An arginine on one helix of the IS3/IS911 transposase from Deinococcus pointed into the light-chain loops of an antibody Fv, where it met an aspartate. Around it, the target offered a mix of charged side chains and a small hydrophobic patch. All structures and effects on binding described here were computed predictions, not measurements.

The target sequence, possibly one domain of the protein: MGKQRKVWSTDVKEAIVLSVLRGDLGVAEAARQHRVNESLIHTWKTQFLEAGRARLAGDRQDPGCHHPGTRE

The starting Fv: VH: QVQLVQSGAEVKKPGASVKVSCKASGYDFRLDSMNWVRQAPGQGLEWMGKIWPLADNTNYAQKVQGRVTMTADTSTSTAYMDLRSLRSDDTAVYYCARRAGTRGVGTLDVWGQGTTVTVSS VL: DIVMTQTPLSLSVTPGQPASISCKSSQSLLDSDGVNVLYWYLQKPGQPPQLLIYKASNRFSGVPDRFSGSGSGTDFTLKISRVEAEDVGIYYCMQDRGAHDTFGQGTKVEIK

The predicted pose of the binder on its target:
């Protein structure tokens, strides 16, 4: 590999994922427009949704989510 | 409403450079790529390249690779195309055009008015 | 780069008659989602190009229904069912499937 791997900021990843989730762009289209591999877009989408679901479920490995008023 | 307003006409000598501006309004400038397309007198359309402002990501047509730099200033919503080492065959109208990222259109839906660049000795 | 070949390069049409423009690409324009990445533009005299058809067959907002696009893969057609005076200009096909966008040579449509 003769080139350094590209690093995308969180803002870029979020923008791409949201455009796909909103239905504004298909994954193939987002990949072409933004010059990002389709498999990487699928990875970011999966990571985004998993993290979002974990937060909504009150992920136990997230110590900042504990609230004194919350009951089980 | 989306608008693209370009800088005025330029007359240049061979070997000089030109920088054309394209000021965008009516959409989130960061999210859609800005494309540059030129048209020599009596000729067809030629895509020169694009920039995605959010990522500062560029892609240039082979014919102009090495002579062109495309930039974007998100604070002013303005894109720039800098073409160096001008030749007489760079005489053309230069258009900026936004690639729509919404509602599945996915192509150049809004165009600037064009900037005439004349290269003559 | 993907080469786009338009035929004819010039077309003279009696008002009210149909017109048909062919665009052929050197490579398939189907993407992995099954979308034909092919667009049609009209450039009226003295104006910037304007979008007519996106993704081979979809009319852009405000485009009259006498315009239709069809085709898939490498062969595409733009049809005007009844040509009107306002339809004069140069029609371009364009692809965004490849690494670089490319246009066809253009088809000049005139009223006879």
């Amino acid at each position: 590999m003769g080139k350094q791997r590209k690093v995308w900021s969180t803002d870029v990843k979020e923008a791409i994922v949201l455009s796909v989730l909103r239905g504004d762009l298909g994954v193939a289209e987002a990949a072409r427009q933004h010059r990002v591999n389709e498999s990487l877009i699928h990875t970011w989408k999966t990571q985004f949704l998993e993290a979002g679901r974990a937060r909504l479920a009150g992920d136990r490995q997230d110590p900042g989510c504990h609230h004194p008023g919350t009951r089980e | 409403q989306v608008q693209l307003v370009q800088s005025g006409a330029e007359v240049k000598k061979p070997g000089a450079s030109v920088k054309v501006s394209c000021k965008a309004s009516g959409y989130d400038f960061r999210l859609d790529s800005m494309n540059w397309v030129r048209q020599a007198p009596g000729q067809g359309l030629e895509w020169m390249g694009k920039i995605w402002p959010l990522a500062d990501n560029t892609n240039y047509a082979q014919k102009v690779q090495g002579r062109v730099t495309m930039t974007a200033d998100t604070s002013t919503s303005t894109a720039y195309m800098d073409l160096r080492s001008l030749r007489s065959d760079d005489t053309a109208v230069y258009y900026c055009a936004r690639r729509a990222g919404t509602r599945g259109v996915g192509t150049l839906d809004v165009w600037g008015q064009g900037t005439t660049v004349t290269v003559s000795s | 780069d993907i080469v786009m070949t338009q035929t004819p390069l010039s077309l003279s049409v009696t008002p009210g008659q149909p017109a048909s423009i062919s665009c052929k690409s050197s490579q398939s324009l189907l993407d992995s989602d099954g979308v034909n990445v092919l667009y049609w533009y009209l450039q009226k005299p003295g104006q910037p190009p304007q979008l007519l058809i996106y993704k081979a067959s979809n009319r852009f907002s405000g485009v009259p229904d006498r315009f239709s696009g069809s085709g898939s893969g490498t062969d595409f057609t733009l049809k005007i069912s009844r040509v009107e005076a306002e339809d004069v200009g140069i029609y371009y096909c364009m692809q965004d499937r490849g690494a670089h966008d490319t246009f066809g040579q253009g088809t000049k449509v005139e009223i006879k």

Residues are numbered sequentially along each chain, not by an antibody scheme. At the start, the light chain surrounded that arginine, target R32, and also reached target A28, E29 and E38. The heavy chain covered the patch at target V12, I16 and H34, along with neighbours including Q33 and R35. Each mutant was built on the current lead, initially this starting design, and compared with it.

Heavy-chain G101V added a branched side chain in CDR-H3, where the glycine had only grazed target D24, L25 and Q33. With this change, the binder was predicted to bind about as tightly as before. The valine settled against target L25, but that hydrophobic contact apparently added little, and the change was not kept.

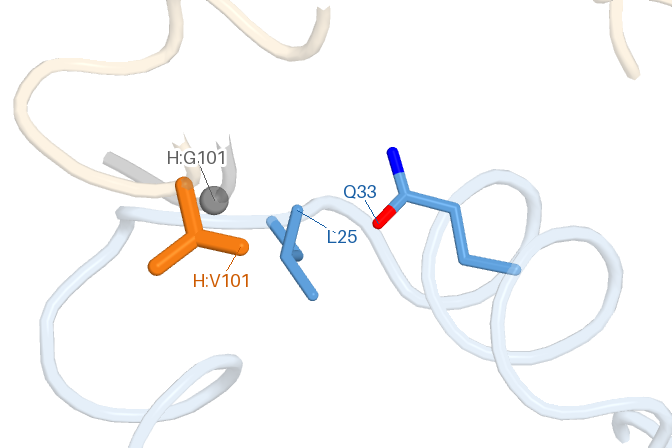
Heavy-chain G101V is shown near target L25 and Q33, with the old residue in gray, the new one in orange and target residues in blue. Here and below, any dashes link polar atoms that lie close in one sampled model; the text follows the consensus of the predictions, so the two can differ.

Heavy-chain N59S/R99G shortened two side chains: N59 in CDR-H2 had rested on target R35, and R99 in CDR-H3 on target Q33. Predicted binding fell far below that of the current lead. The mutant could not be placed reliably on the target. Lost packing and a more flexible CDR-H3 were plausible causes, though neither change could be blamed alone.

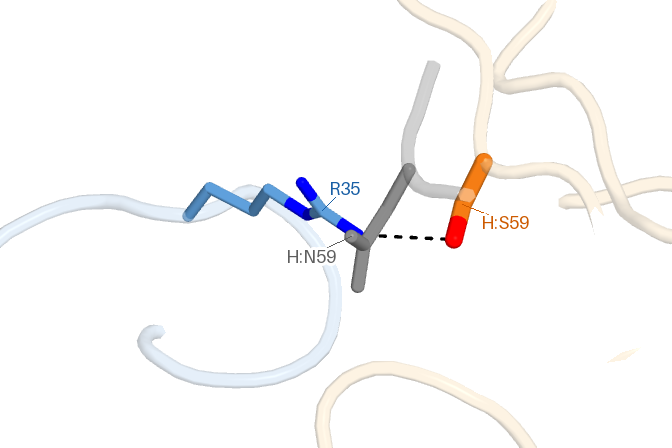
Heavy-chain N59S is shown beside target R35.

Light-chain D31V replaced the CDR-L1 aspartate that lay against target A28 and R32 and formed a salt bridge with the latter. The change severely undermined the modelled interaction, and no trustworthy pose emerged. Valine cannot pair with a positive charge, so losing the salt bridge was a likely cause.

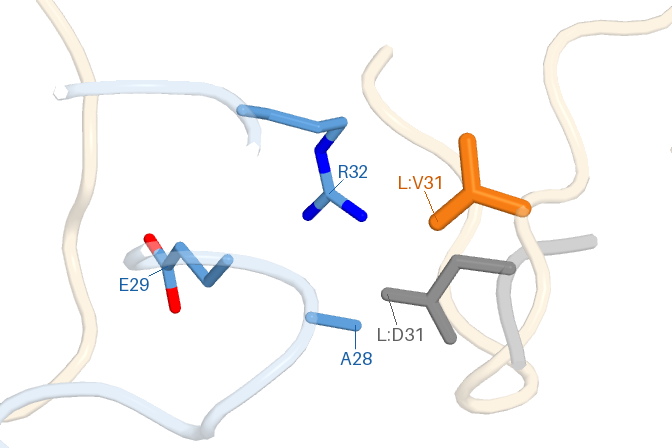
Light-chain D31V is shown with target A28, E29 and R32.

Heavy-chain G104R altered a CDR-H3 glycine whose backbone was hydrogen-bonded to the backbone of target D24. With arginine in place, expected binding was about the same, and the current lead stayed. The new residue made no lasting target contact, despite the nearby acid. This suggested that the original hydrogen bond was dispensable, and that opposite charges need not pair merely because they are close.

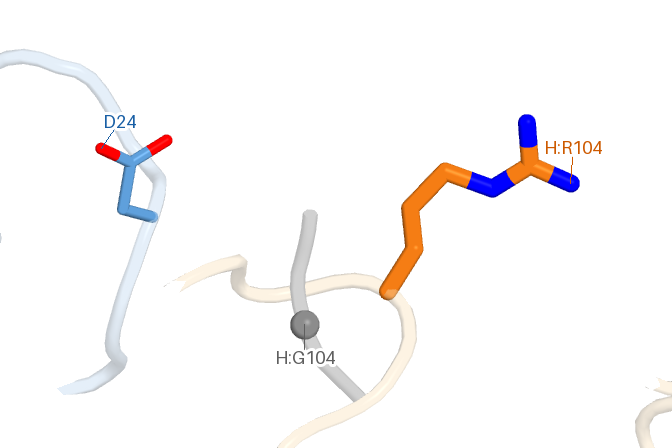
Heavy-chain G104R is shown near target D24.

Heavy-chain A55Y/R99L changed the CDR-H2 alanine that touched target V12 and the arginine that lay on target Q33. The computed verdict was a large loss, with no dependable pose to inspect. Tyrosine may have crowded the space beside target V12, and leucine lacked arginine's reach and polar tip, but the two effects could not be separated.

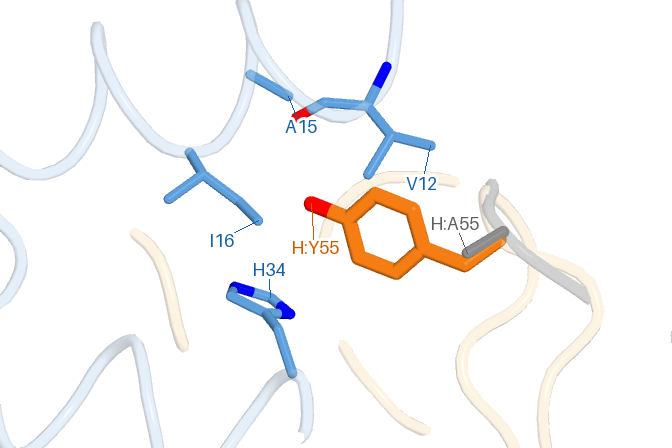
Heavy-chain A55Y, laid onto the earlier design's pose, is shown with target V12, A15, I16 and H34.

Heavy-chain R99T changed only the arginine on target Q33. In the prediction, this mutant bound less tightly than the current lead. Threonine still touched Q33, but heavy-chain W52 left target V12 and I16 for R35, and heavy-chain A55 also lost V12. The long arginine therefore seemed to help seat CDR-H2 on the hydrophobic patch, a role that its own contact did not reveal.

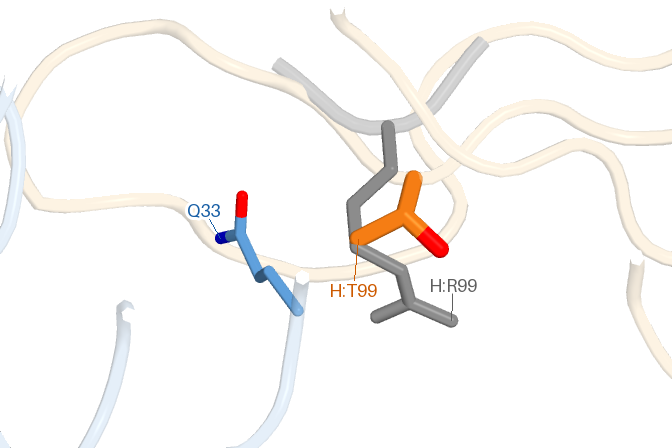
Heavy-chain R99T is shown beside target Q33.

Light-chain D31L put leucine in place of the aspartate that touched target A28 and paired with target R32. Modelled binding dropped sharply, and the complex had no reliable arrangement. Leucine resembles aspartate in outline but carries no charge. Together with the valine mutant, it suggested that hydrophobic packing could not stand in for the carboxylate.

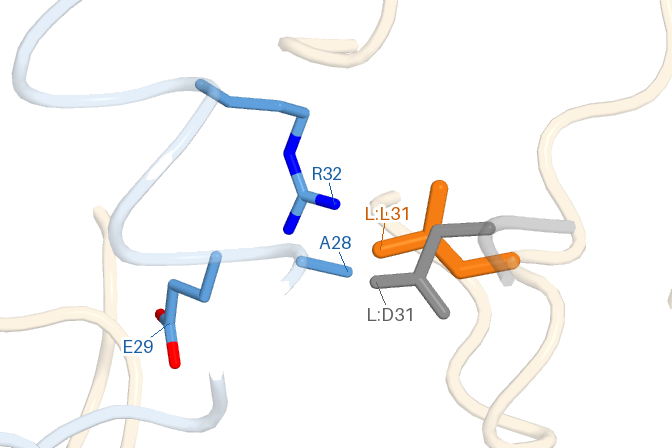
Light-chain D31L, laid onto the earlier design's pose, is shown with target A28, E29 and R32.

Light-chain D33Y replaced another CDR-L1 aspartate, which sat against target A28 and hydrogen-bonded to its backbone. The predicted interaction was greatly weakened as a result, leaving no credible pose. A short carboxylate is well suited to accepting hydrogen bonds from backbone amides near the start of a helix, and a bulky ring probably could not fit the same way.

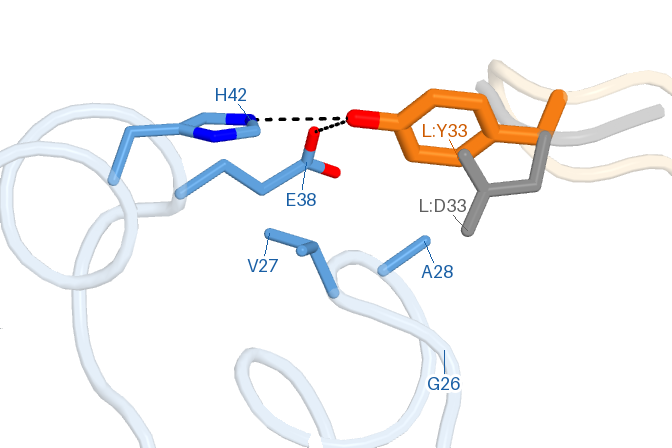
Light-chain D33Y is shown among target G26, V27, A28, E38 and H42.

Heavy-chain L54Q introduced a polar side chain where a CDR-H2 leucine had covered target D11 and V12. With glutamine there, computed binding was weaker than for the current lead. The glutamine kept only V12. Heavy-chain R30 gained a salt bridge to target D11 and heavy-chain L31 reached target V12 and A15, but heavy-chain W52 lost V12 and I16, and heavy-chain A55 lost V12. The new contacts apparently did not repay the disturbed hydrophobic packing.

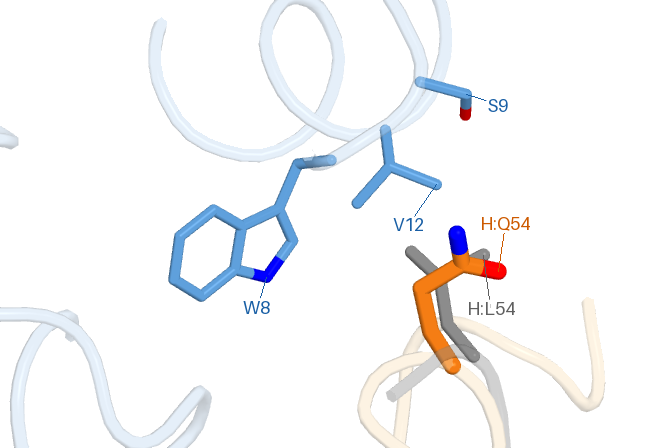
Heavy-chain L54Q is shown with target W8, S9 and V12, with the old binder laid onto the new pose.

Heavy-chain W52R/A55V changed the CDR-H2 tryptophan that spanned target V12, I16 and H34, together with the alanine on V12. The predicted verdict was a loss. No pose was certain enough to read contacts from. Putting a charge against a hydrophobic patch was a plausible cost, although the larger valine might also have contributed.

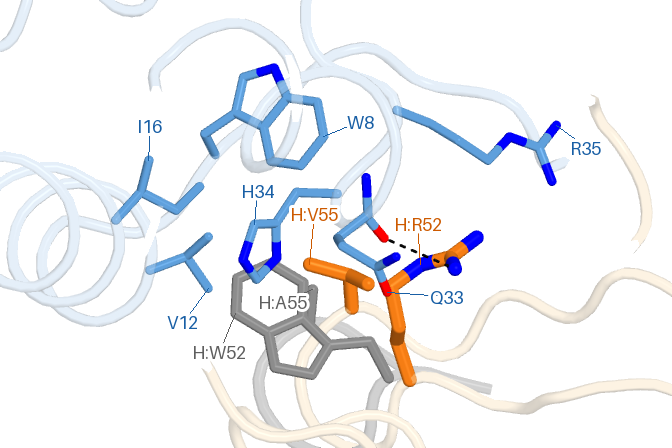
Heavy-chain W52R/A55V is shown with target W8, V12, I16, Q33, H34 and R35.

Heavy-chain N59F/G101S replaced the asparagine on target R35 and the glycine that brushed target D24, L25 and Q33. With these changes, the binder was predicted to hold the target more tightly, and it became the current lead. The phenylalanine lay against R35 and the serine against L25. Target R35 also gained a hydrogen bond from the light-chain A99 backbone, lost one from the heavy-chain T58 backbone, and came close to the like charge of heavy-chain K50. Heavy-chain A55 lost target V12, and heavy-chain N57 lost its bond to the target H34 backbone.

An aromatic ring offers a good surface for arginine's flat guanidinium group, which might explain the gain, especially as touching L25 had done little for the G101V mutant. Neither change was tried alone, however, so the credit belonged to the pair.

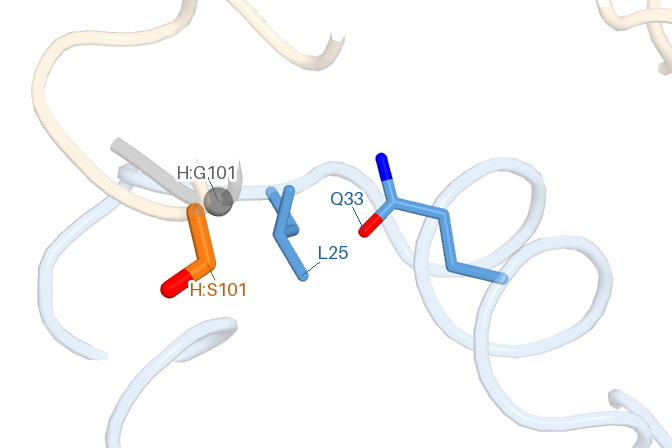
Heavy-chain G101S is shown near target L25 and Q33.

Light-chain D31E lengthened the acid that contacted target A28 and R32 by one methylene group. Predicted binding went down relative to the current lead. The glutamate only skimmed both residues, and although light-chain D96 gained a salt bridge to R32, light-chain D33 lost its hydrogen bond and packing with A28. Charge alone was seemingly insufficient: aspartate's shorter reach probably let the whole loop sit close.

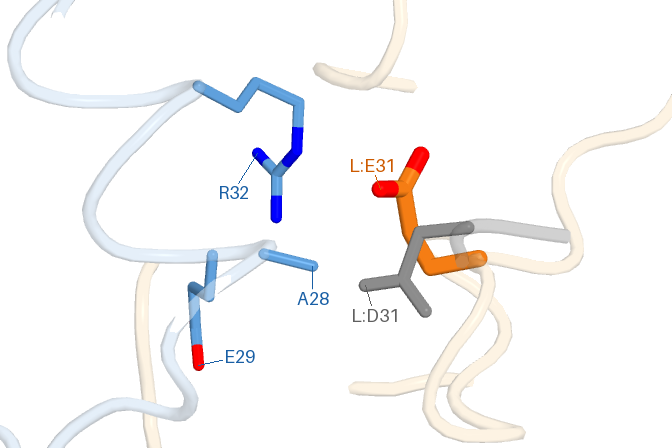
Light-chain D31E is shown with target A28, E29 and R32.

Heavy-chain S33T added a methyl group to a CDR-H1 serine that had no consistent contact with the target. The change reinforced the modelled interaction and was carried forward. Threonine itself only brushed target Q33 and H34, but heavy-chain K50 gained a hydrogen bond to the backbone of target R32, and the heavy-chain A100 backbone gained one to target Q33. The benefit was probably indirect, with the branched side chain settling its neighbours into better positions.

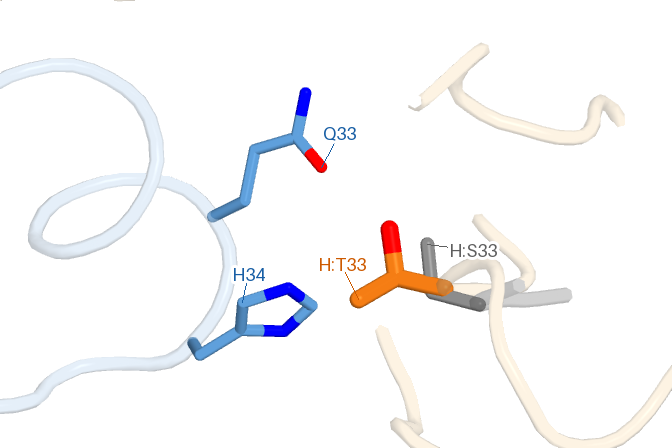
Heavy-chain S33T is shown beside target Q33 and H34.

Heavy-chain W52L put a smaller hydrophobic residue in place of the tryptophan across target V12, I16 and H34. With leucine there, expected binding was far weaker than for the current lead. Of those contacts, only H34 remained. Being hydrophobic was evidently not enough, and the broad indole ring seemed necessary to span the patch.

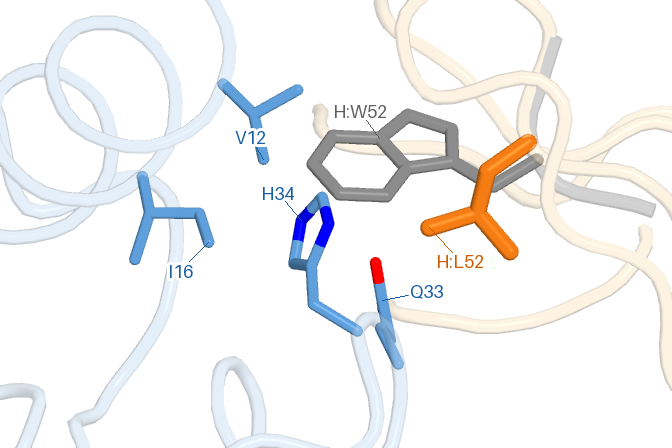
Heavy-chain W52L is shown with target V12, I16, Q33 and H34.

Heavy-chain N57D gave a negative charge to a CDR-H2 residue that, in the current lead, only lightly touched target W8 and H34. The computed verdict was a gain, and the change was kept. The aspartate formed a salt bridge with target R35. That arginine lost its bond to the light-chain A99 backbone, but its charge also no longer sat close to that of heavy-chain K50. Trading a likely repulsion for an attraction, with almost no change in size, was a reasonable explanation.

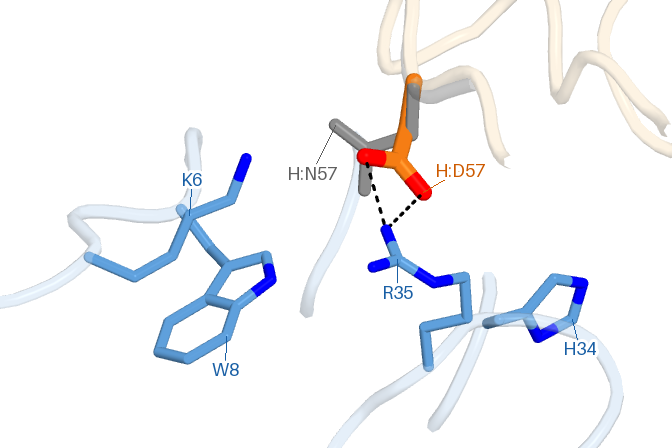
Heavy-chain N57D is shown among target K6, W8, H34 and R35.

Heavy-chain F59I/light-chain D31T changed the phenylalanine on target R35 and the aspartate that met target A28 and R32. This mutant was predicted to bind far less tightly and was set aside. Isoleucine still rested on R35, but threonine scarcely reached R32 and made no salt bridge. Heavy-chain K50 lost its hydrogen bonds to the target R32 and Q33 backbones and its contact with R35, while light-chain D33 gained packing against A28. The missing carboxylate was a likely contributor, given the other mutants at that position, though losing the ring may also have mattered.

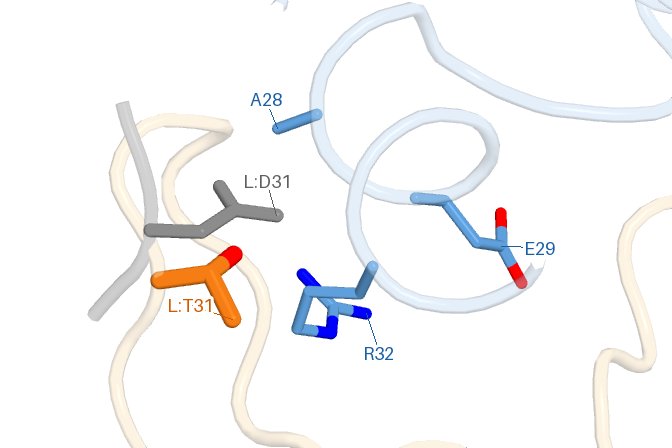
Light-chain D31T is shown with target A28, E29 and R32.

The best design overall carried heavy-chain S33T/N57D/N59F/G101S with an unchanged light chain. It was predicted to bind far better than the start, and its interface was modelled with confidence.

Its sequence: VH: QVQLVQSGAEVKKPGASVKVSCKASGYDFRLDTMNWVRQAPGQGLEWMGKIWPLADDTFYAQKVQGRVTMTADTSTSTAYMDLRSLRSDDTAVYYCARRASTRGVGTLDVWGQGTTVTVSS VL: DIVMTQTPLSLSVTPGQPASISCKSSQSLLDSDGVNVLYWYLQKPGQPPQLLIYKASNRFSGVPDRFSGSGSGTDFTLKISRVEAEDVGIYYCMQDRGAHDTFGQGTKVEIK

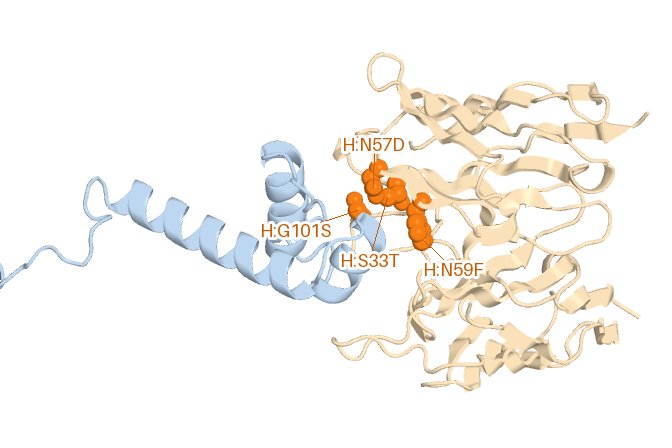
The whole final complex is shown with the target in pale blue, the binder in pale orange and side chains that differ from the start as orange spheres.

Taken together, the predictions favored a binder that satisfied both target arginines and covered the hydrophobic patch. Around target R32 and A28, they preferred short acids: light-chain D31 for the salt bridge and light-chain D33 for backbone hydrogen bonds. Over target V12, I16 and H34, they favored the broad ring of heavy-chain W52, with hydrophobic L54 beside it. At target R35, they favored an acid at heavy-chain 57 and, with less certain individual credit, an aromatic ring at heavy-chain 59, which arrived together with serine at 101. Near target Q33, they preferred the long heavy-chain R99 and the small, branched heavy-chain T33.

Heavy-chain 101 and 104 tolerated valine and arginine, respectively, without predicted benefit. The changes to avoid were removing the charge or adding length at light-chain 31, putting a bulky ring at light-chain 33, shrinking heavy-chain 52 or 99, and bringing polar side chains onto the hydrophobic patch.